# Minibinder design against an Omnitrophota PUA-like domain protein

The binder covered a broad surface of helices and loops on its target, the rRNA small subunit methyltransferase F RNA-binding PUA-like domain-containing protein from unclassified Candidatus Omnitrophota. Aromatic and aliphatic side chains lay across much of this surface, with polar and charged residues around them.

Target sequence (possibly one domain of the protein): MPDSKKLVEEIKKYFEKRFGLSRKIWGHHIIILRNEIGWLINPQLYDWIFNIGNKAYSLGIPFVRLLPKGIKPTSWGLIFMGREITRNIIELGLEDLRGLLYRGRIKGSRDIETGYVALSYNGEIIGCGFYKNGVLENQIPKARRKSLLEILPQLK

Starting 64-residue minibinder: ETVEELIRRGEEVLLHPVDEDRDRFEVFVFPRLPDGRPDYRNPRVYDLTPDEFVRALRLYRRTQ

Backbone model:
Amino acid sequence: MPDSKKLVEEIKKYFEKRFGLSRKIWGHHIIILRNEIGWLINPQLYDWIFNIGNKAYSLGIPFVRLLPKGIKPTSWGLIFMGREITRNIIELGLEDLRGLLYRGRIKGSRDIETGYVALSYNGEIIGCGFYKNGVLENQIPKARRKSLLEILPQLK
Amino acid sequence: ETVEELIRRGEEVLLHPVDEDRDRFEVFVFPRLPDGRPDYRNPRVYDLTPDEFVRALRLYRRTQ
């Protein structure tokens, strides 16, 4: 079996380095790796979660996906981390946000290293994107994207 | 009583987005026993819209 402690530390270092987070971001949560997903779980709830049996595929806050090619932050993970994120944030205006959500990508050179980024609107982290070579790609899931599009005029 | 109000009051909660691609988002709230401890045996389950869940998640972070 892979050494899950080593992989958990690798995941923590990725988030700390990529998004400028202190180790305090993890707080009292433990990280559990299941079904190629990393979950943030309140340890006081561990026994309850364990006892829900066959529904263990969904445990707390899924903040990272483990892909063959690397570590991918989830939009929920970045929203949870929130204003503690200090690096690789792209603040979007309304027009850019609409474009990103409708077309899935927008163009524009930015001083950001290639990789996953935290998308921000009106100072709030709203999800995950991917930036490469002047192209910002949406990584916000379809259900959340739909919800955002429905409330955009309220976000002016 | 909304989940946001329960979180602000300091109730013990578990935020459970079932899947990023689904429209079902669950929050488990553990009512307190007479001695003030959360009743981990008897959670209440609340189903939230994506927008409600995001607000709950942001508020939850602030209480941690």

All structures and binding outcomes here came from computation and were not tested by experiment. Each trial edited the best design so far, called the working design, and was compared with it.

## 1. L15I

L15I was predicted to be neutral and was not kept. On the binder's first strand, Leu15 had only grazed target Gly60 and Ile61. Isoleucine made a fuller contact with Ile61, but this rearrangement of a similarly sized hydrophobic group brought no net advantage.

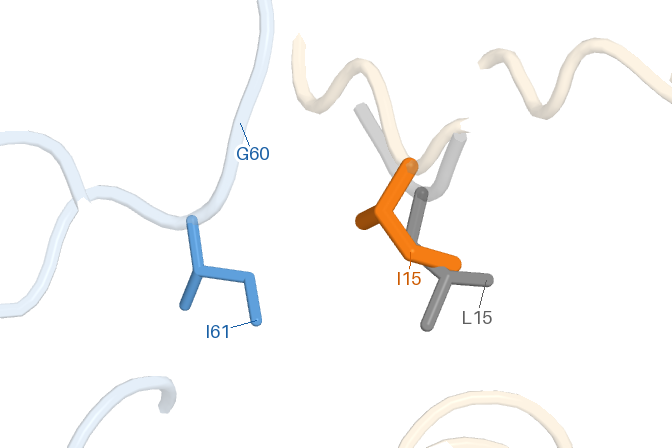
L15I beside target Gly60 and Ile61, with the old side chain in gray, the new one in orange and target residues in blue. Here and below, any dashes link polar atoms that lie close in one sampled model; the text counts only contacts that most of the models share.

## 2. F25Y

F25Y left the ranking essentially unchanged, so Phe25 stayed. Both rings, projecting from the binder's second strand, rested against target Trp76. The added hydroxyl found no hydrogen-bond partner on the target.

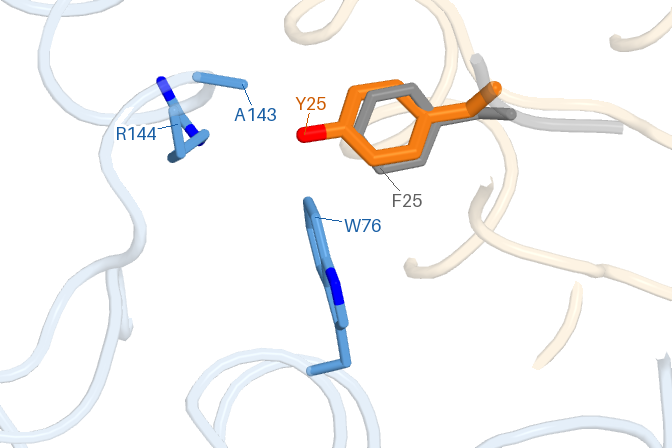
F25Y with target Trp76, Ala143 and Arg144.

## 3. F25M

F25M gave neither a predicted gain nor a loss and was set aside. Methionine preserved the contact with target Trp76, suggesting that a flexible nonpolar chain could serve here as well as an aromatic ring.

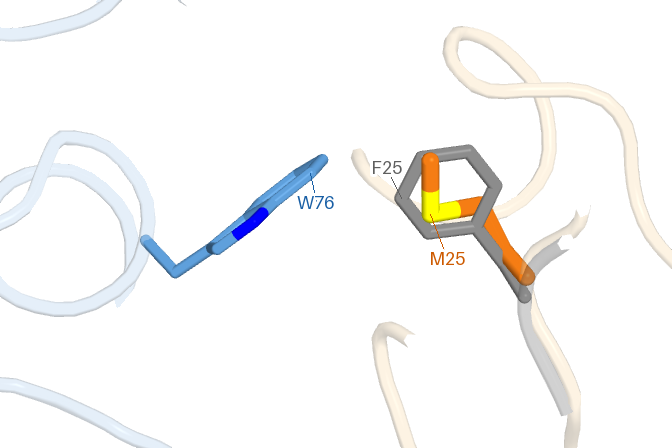
F25M next to target Trp76.

## 4. P17K

P17K ranked level with the working design and was not adopted. Like proline, lysine at this first-strand position touched target Pro62 and Trp76. It also formed a backbone-to-backbone hydrogen bond with target Gly60. However, binder Glu12 and His16 lost their hydrogen bonds to target Asn42 and Ser58, which may have offset the new bond.

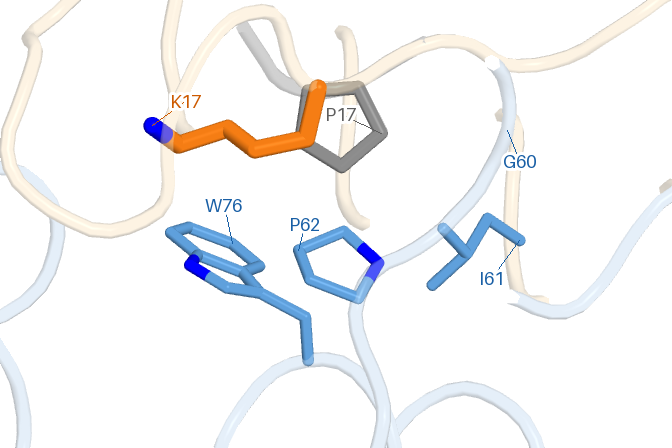
P17K with target Gly60, Ile61, Pro62 and Trp76.

## 5. L57F

L57F produced a large predicted loss and was discarded. Leu57, on the binder's second helix, had nestled among target Ile61, Ile79 and Phe80. The variant could not be placed reliably on the target, so its contacts were unknown. A bulky, rigid ring may have been too much for this hydrophobic site.

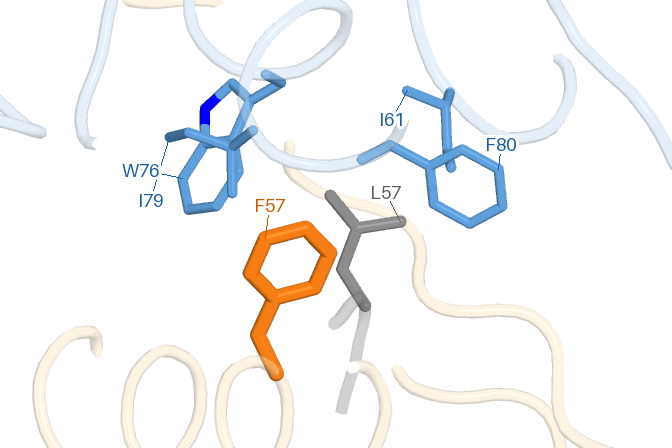
L57F among target Ile61, Trp76, Ile79 and Phe80.

## 6. R61I

R61I was a poorer predicted binder, and Arg61 was retained. The arginine had lain against target Phe80, one turn along the helix from binder Leu57. No dependable model of the new complex emerged. Possibly the short, branched isoleucine lacked the reach of arginine, whose chain and charged tip both suit an aromatic face.

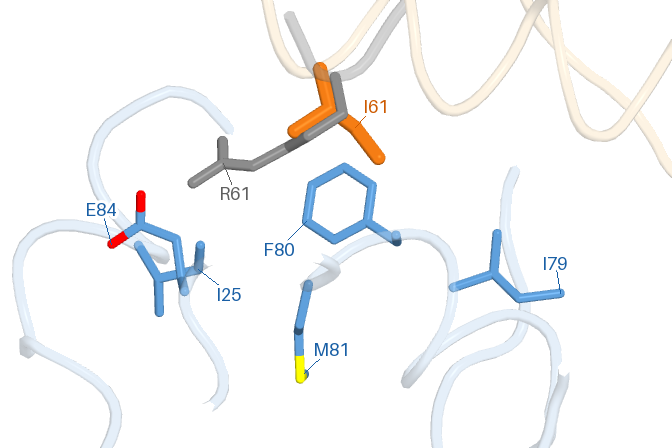
R61I near target Ile25, Ile79, Phe80, Met81 and Glu84.

## 7. F30R

F30R was predicted to be deleterious and was dropped. From a binder loop, Phe30 had covered target Leu45 and Trp48. The arginine variant's binding orientation was uncertain, but a charge brought against this nonpolar patch was a plausible cause.

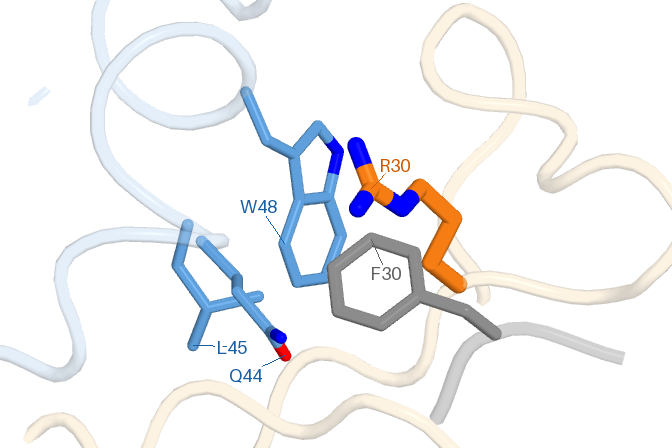
F30R beside target Gln44, Leu45 and Trp48.

## 8. R58N

R58N was expected to be a weaker binder and was rejected. Arg58, on the binder's second helix, had formed a salt bridge with target Glu124 and a hydrogen bond to the backbone of target Ile125. The variant gave no trustworthy complex. Short, uncharged asparagine probably could not replace these links, even though it removed a positive charge near target Arg144.

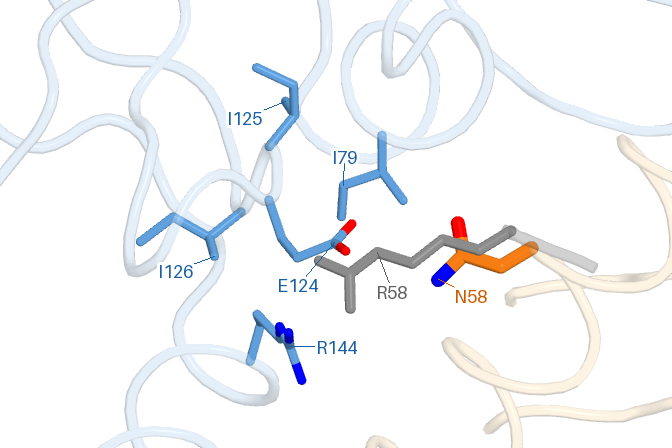
R58N with target Ile79, Glu124, Ile125, Ile126 and Arg144.

## 9. P17V

P17V brought a predicted gain and entered the working design. Valine kept proline's contacts with target Pro62 and Trp76, and its backbone hydrogen-bonded to target Ser58 and Gly60. Elsewhere, binder Asp51 and Arg61 gained salt bridges to target Arg144 and Glu84.

Replacing proline frees a backbone NH, but lysine had also bonded to Gly60 without benefit. Valine's compact nonpolar shape and preference for strands may have made the difference.

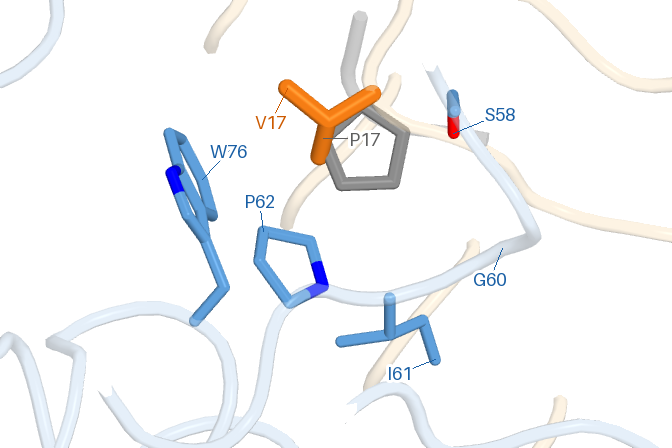
P17V with target Ser58, Gly60, Ile61, Pro62 and Trp76.

## 10. F30V

F30V ranked about the same as the working design, which kept Phe30. Valine lost the ring's contact with target Trp48 and only brushed target Leu45. Full coverage from this loop position therefore seemed dispensable, and the earlier arginine result more likely reflected charge or length than loss of the ring.

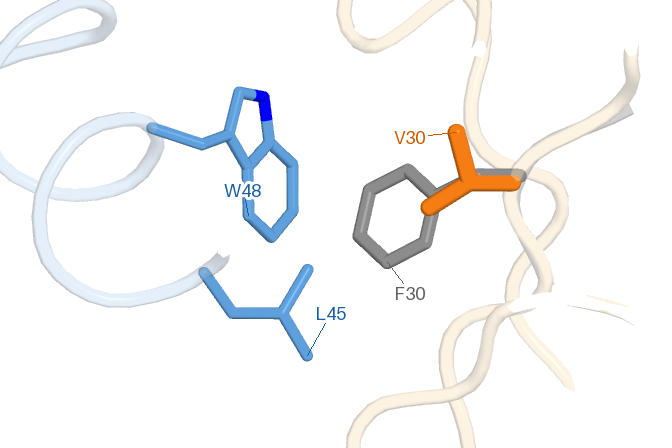
F30V opposite target Leu45 and Trp48.

## 11. L57M

L57M was a better predicted binder and was carried forward. Methionine kept leucine's contacts with target Ile79 and Phe80 while exchanging Ile61 for Trp76. Binder Leu15 now met target Ile61 and Phe80. An unbranched, flexible chain could presumably adapt to this site in a way that phenylalanine could not.

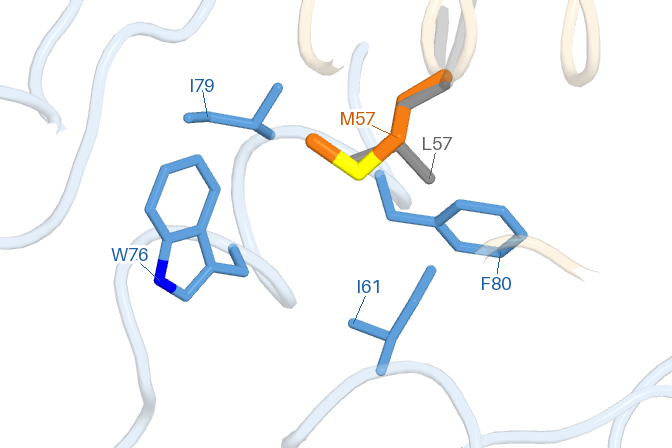
L57M among target Ile61, Trp76, Ile79 and Phe80.

## 12. P50S

P50S was predicted to be beneficial and joined the working design. Pro50, early in the binder's second helix, had made only marginal contact with target Ala143 and Ser147. Serine hydrogen-bonded to target Arg144, so a small polar residue appeared to suit this edge better. The gain came even though binder His16 lost its contacts with target Ser58.

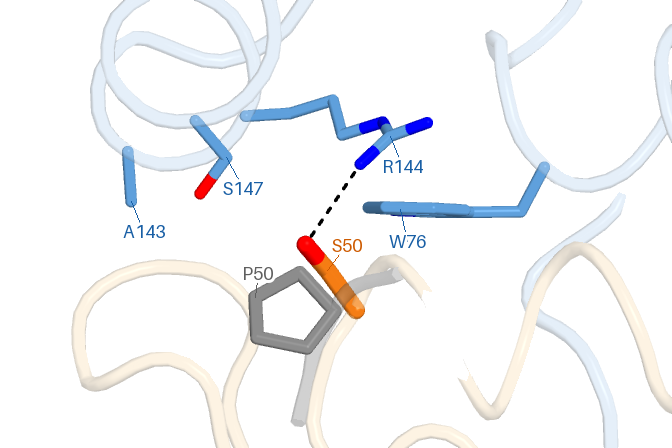
P50S with target Trp76, Ala143, Arg144 and Ser147.

## 13. D23T

D23T ranked lower, and Asp23 remained. This second-strand position was peripheral in both models: aspartate skimmed target Ser147, and threonine skimmed target Ala143. Binder Glu12 also switched its hydrogen bond from target Gln44 to Asn42. These contacts did not clearly explain the result.

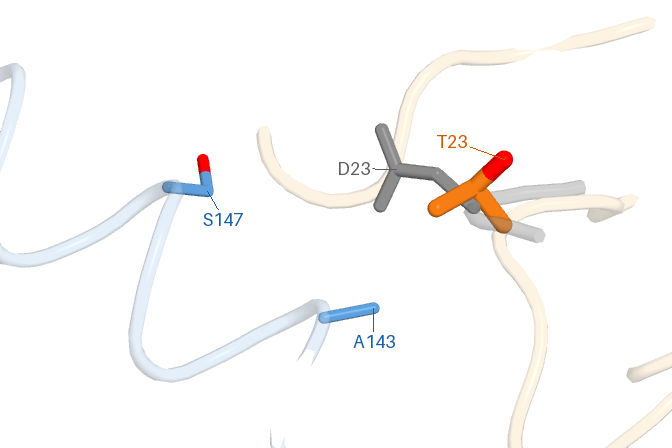
D23T near target Ala143 and Ser147.

## 14. L14F/L15F/D51N

L14F/L15F/D51N was expected to be a stronger binder, and all three edits were kept. On the binder's first strand, Phe14 retained leucine's contacts with target Leu45, Trp48 and Leu59 and added Ile49 and Gly60. Binder Phe15 met target Ile61 and Phe80, as leucine had.

On the binder's second helix, Asn51 traded aspartate's salt bridge with target Arg144 for a hydrogen bond. It also bonded to the backbone of target Ser147 and leaned against that residue and Ile151. Larger rings could plausibly cover more hydrophobic surface, but this trial alone could not divide the credit among the edits.

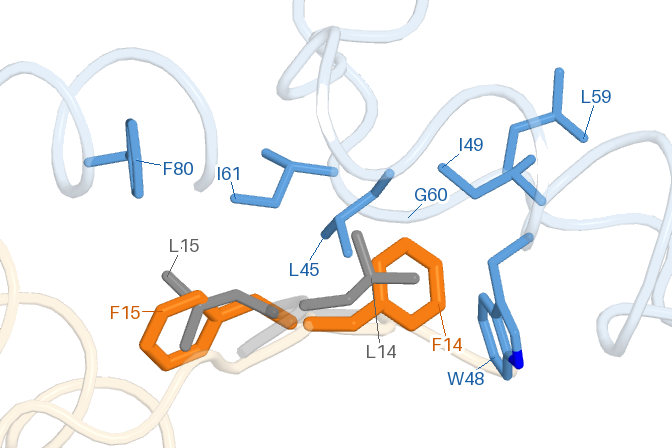
L14F and L15F with target Leu45, Trp48, Ile49, Leu59, Gly60, Ile61 and Phe80.

## 15. V18I

With V18I, predicted binding stayed about the same, and the edit was not taken up. Both side chains at this first-strand position had minimal contact with target Ser58, so the extra carbon apparently had little to engage.

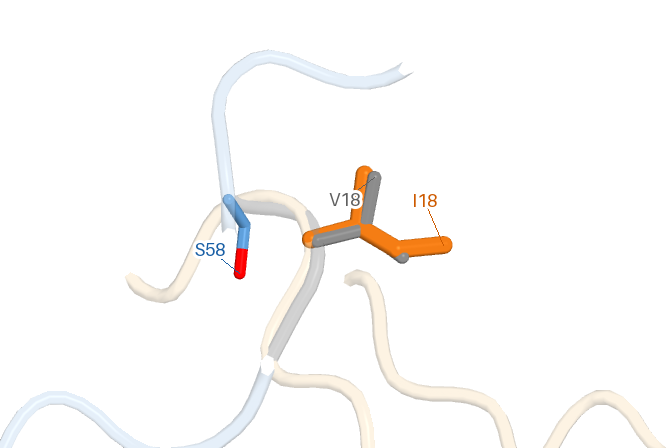
V18I beside target Ser58.

## 16. F28Q

F28Q was predicted to be neutral, leaving Phe28 in place. Glutamine on the binder's second strand still lay against target Trp48. Its methylenes and flat amide may have been an adequate substitute for the ring.

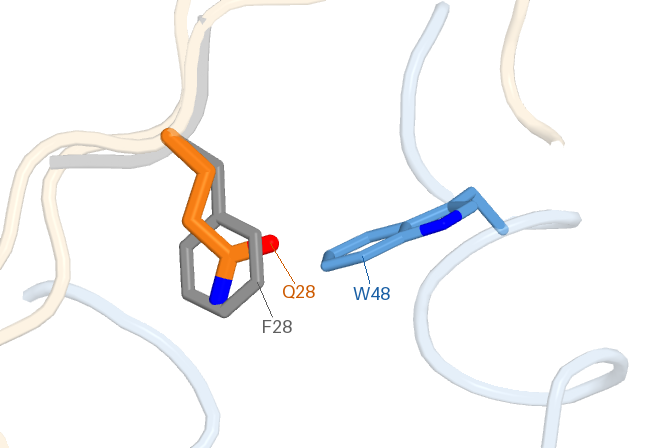
F28Q next to target Trp48.

## 17. N51D

N51D made no appreciable difference to the ranking, and Asn51 was kept. Restoring aspartate to the binder recovered the salt bridge with target Arg144 but gave up the contacts with target Ser147 and Ile151. The two arrangements seemed equivalent, which pointed to one or both phenylalanine edits as the source of the gain in trial 14.

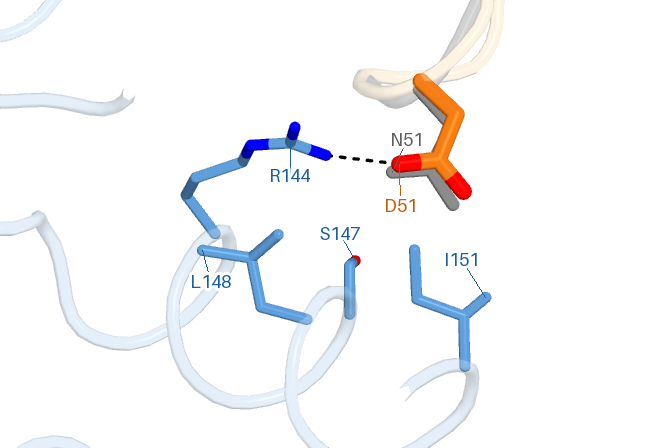
N51D with target Arg144, Ser147, Leu148 and Ile151.

## Final design

The best design was the one from trial 14, carrying L14F/L15F/P17V/P50S/D51N/L57M. It ranked far higher than the starting design, and its interface was modeled with confidence.

Final sequence: ETVEELIRRGEEVFFHVVDEDRDRFEVFVFPRLPDGRPDYRNPRVYDLTSNEFVRAMRLYRRTQ

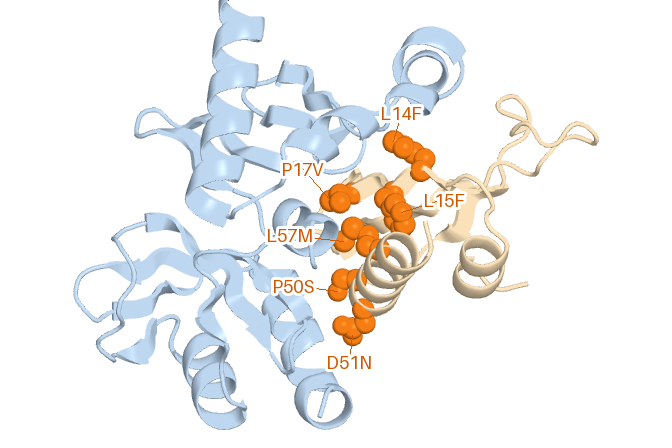
The final complex, with the target in pale blue, the binder in pale orange and side chains that differ from the start as orange spheres.

## What the target wanted from a binder

The predictions favored a hydrophobic center built from the binder's first strand and second helix. On the strand, the preferred combination was Phe14 over target Leu45, Trp48 and Ile49 with Phe15 against target Ile61 and Phe80, although the rings were never tried separately. Binder position 17 did best with valine, whose backbone paired with target Gly60. On the helix, position 57 favored flexible methionine against target Ile79 and Phe80.

Around this center, the models favored polar side chains matched to their partners: binder Ser50 bonding to target Arg144, Arg58 reaching target Glu124, and Arg61 spanning target Phe80 and Glu84. Binder position 51 accepted asparagine or aspartate. There was also latitude at binder positions 25 (tyrosine or methionine), 28 (glutamine), 30 (valine) and 18 (isoleucine).

The predictions argued most strongly against phenylalanine at binder position 57. They also disfavored shortening Arg58 to asparagine or Arg61 to isoleucine, placing arginine at position 30 and, for unclear reasons, replacing Asp23 with threonine.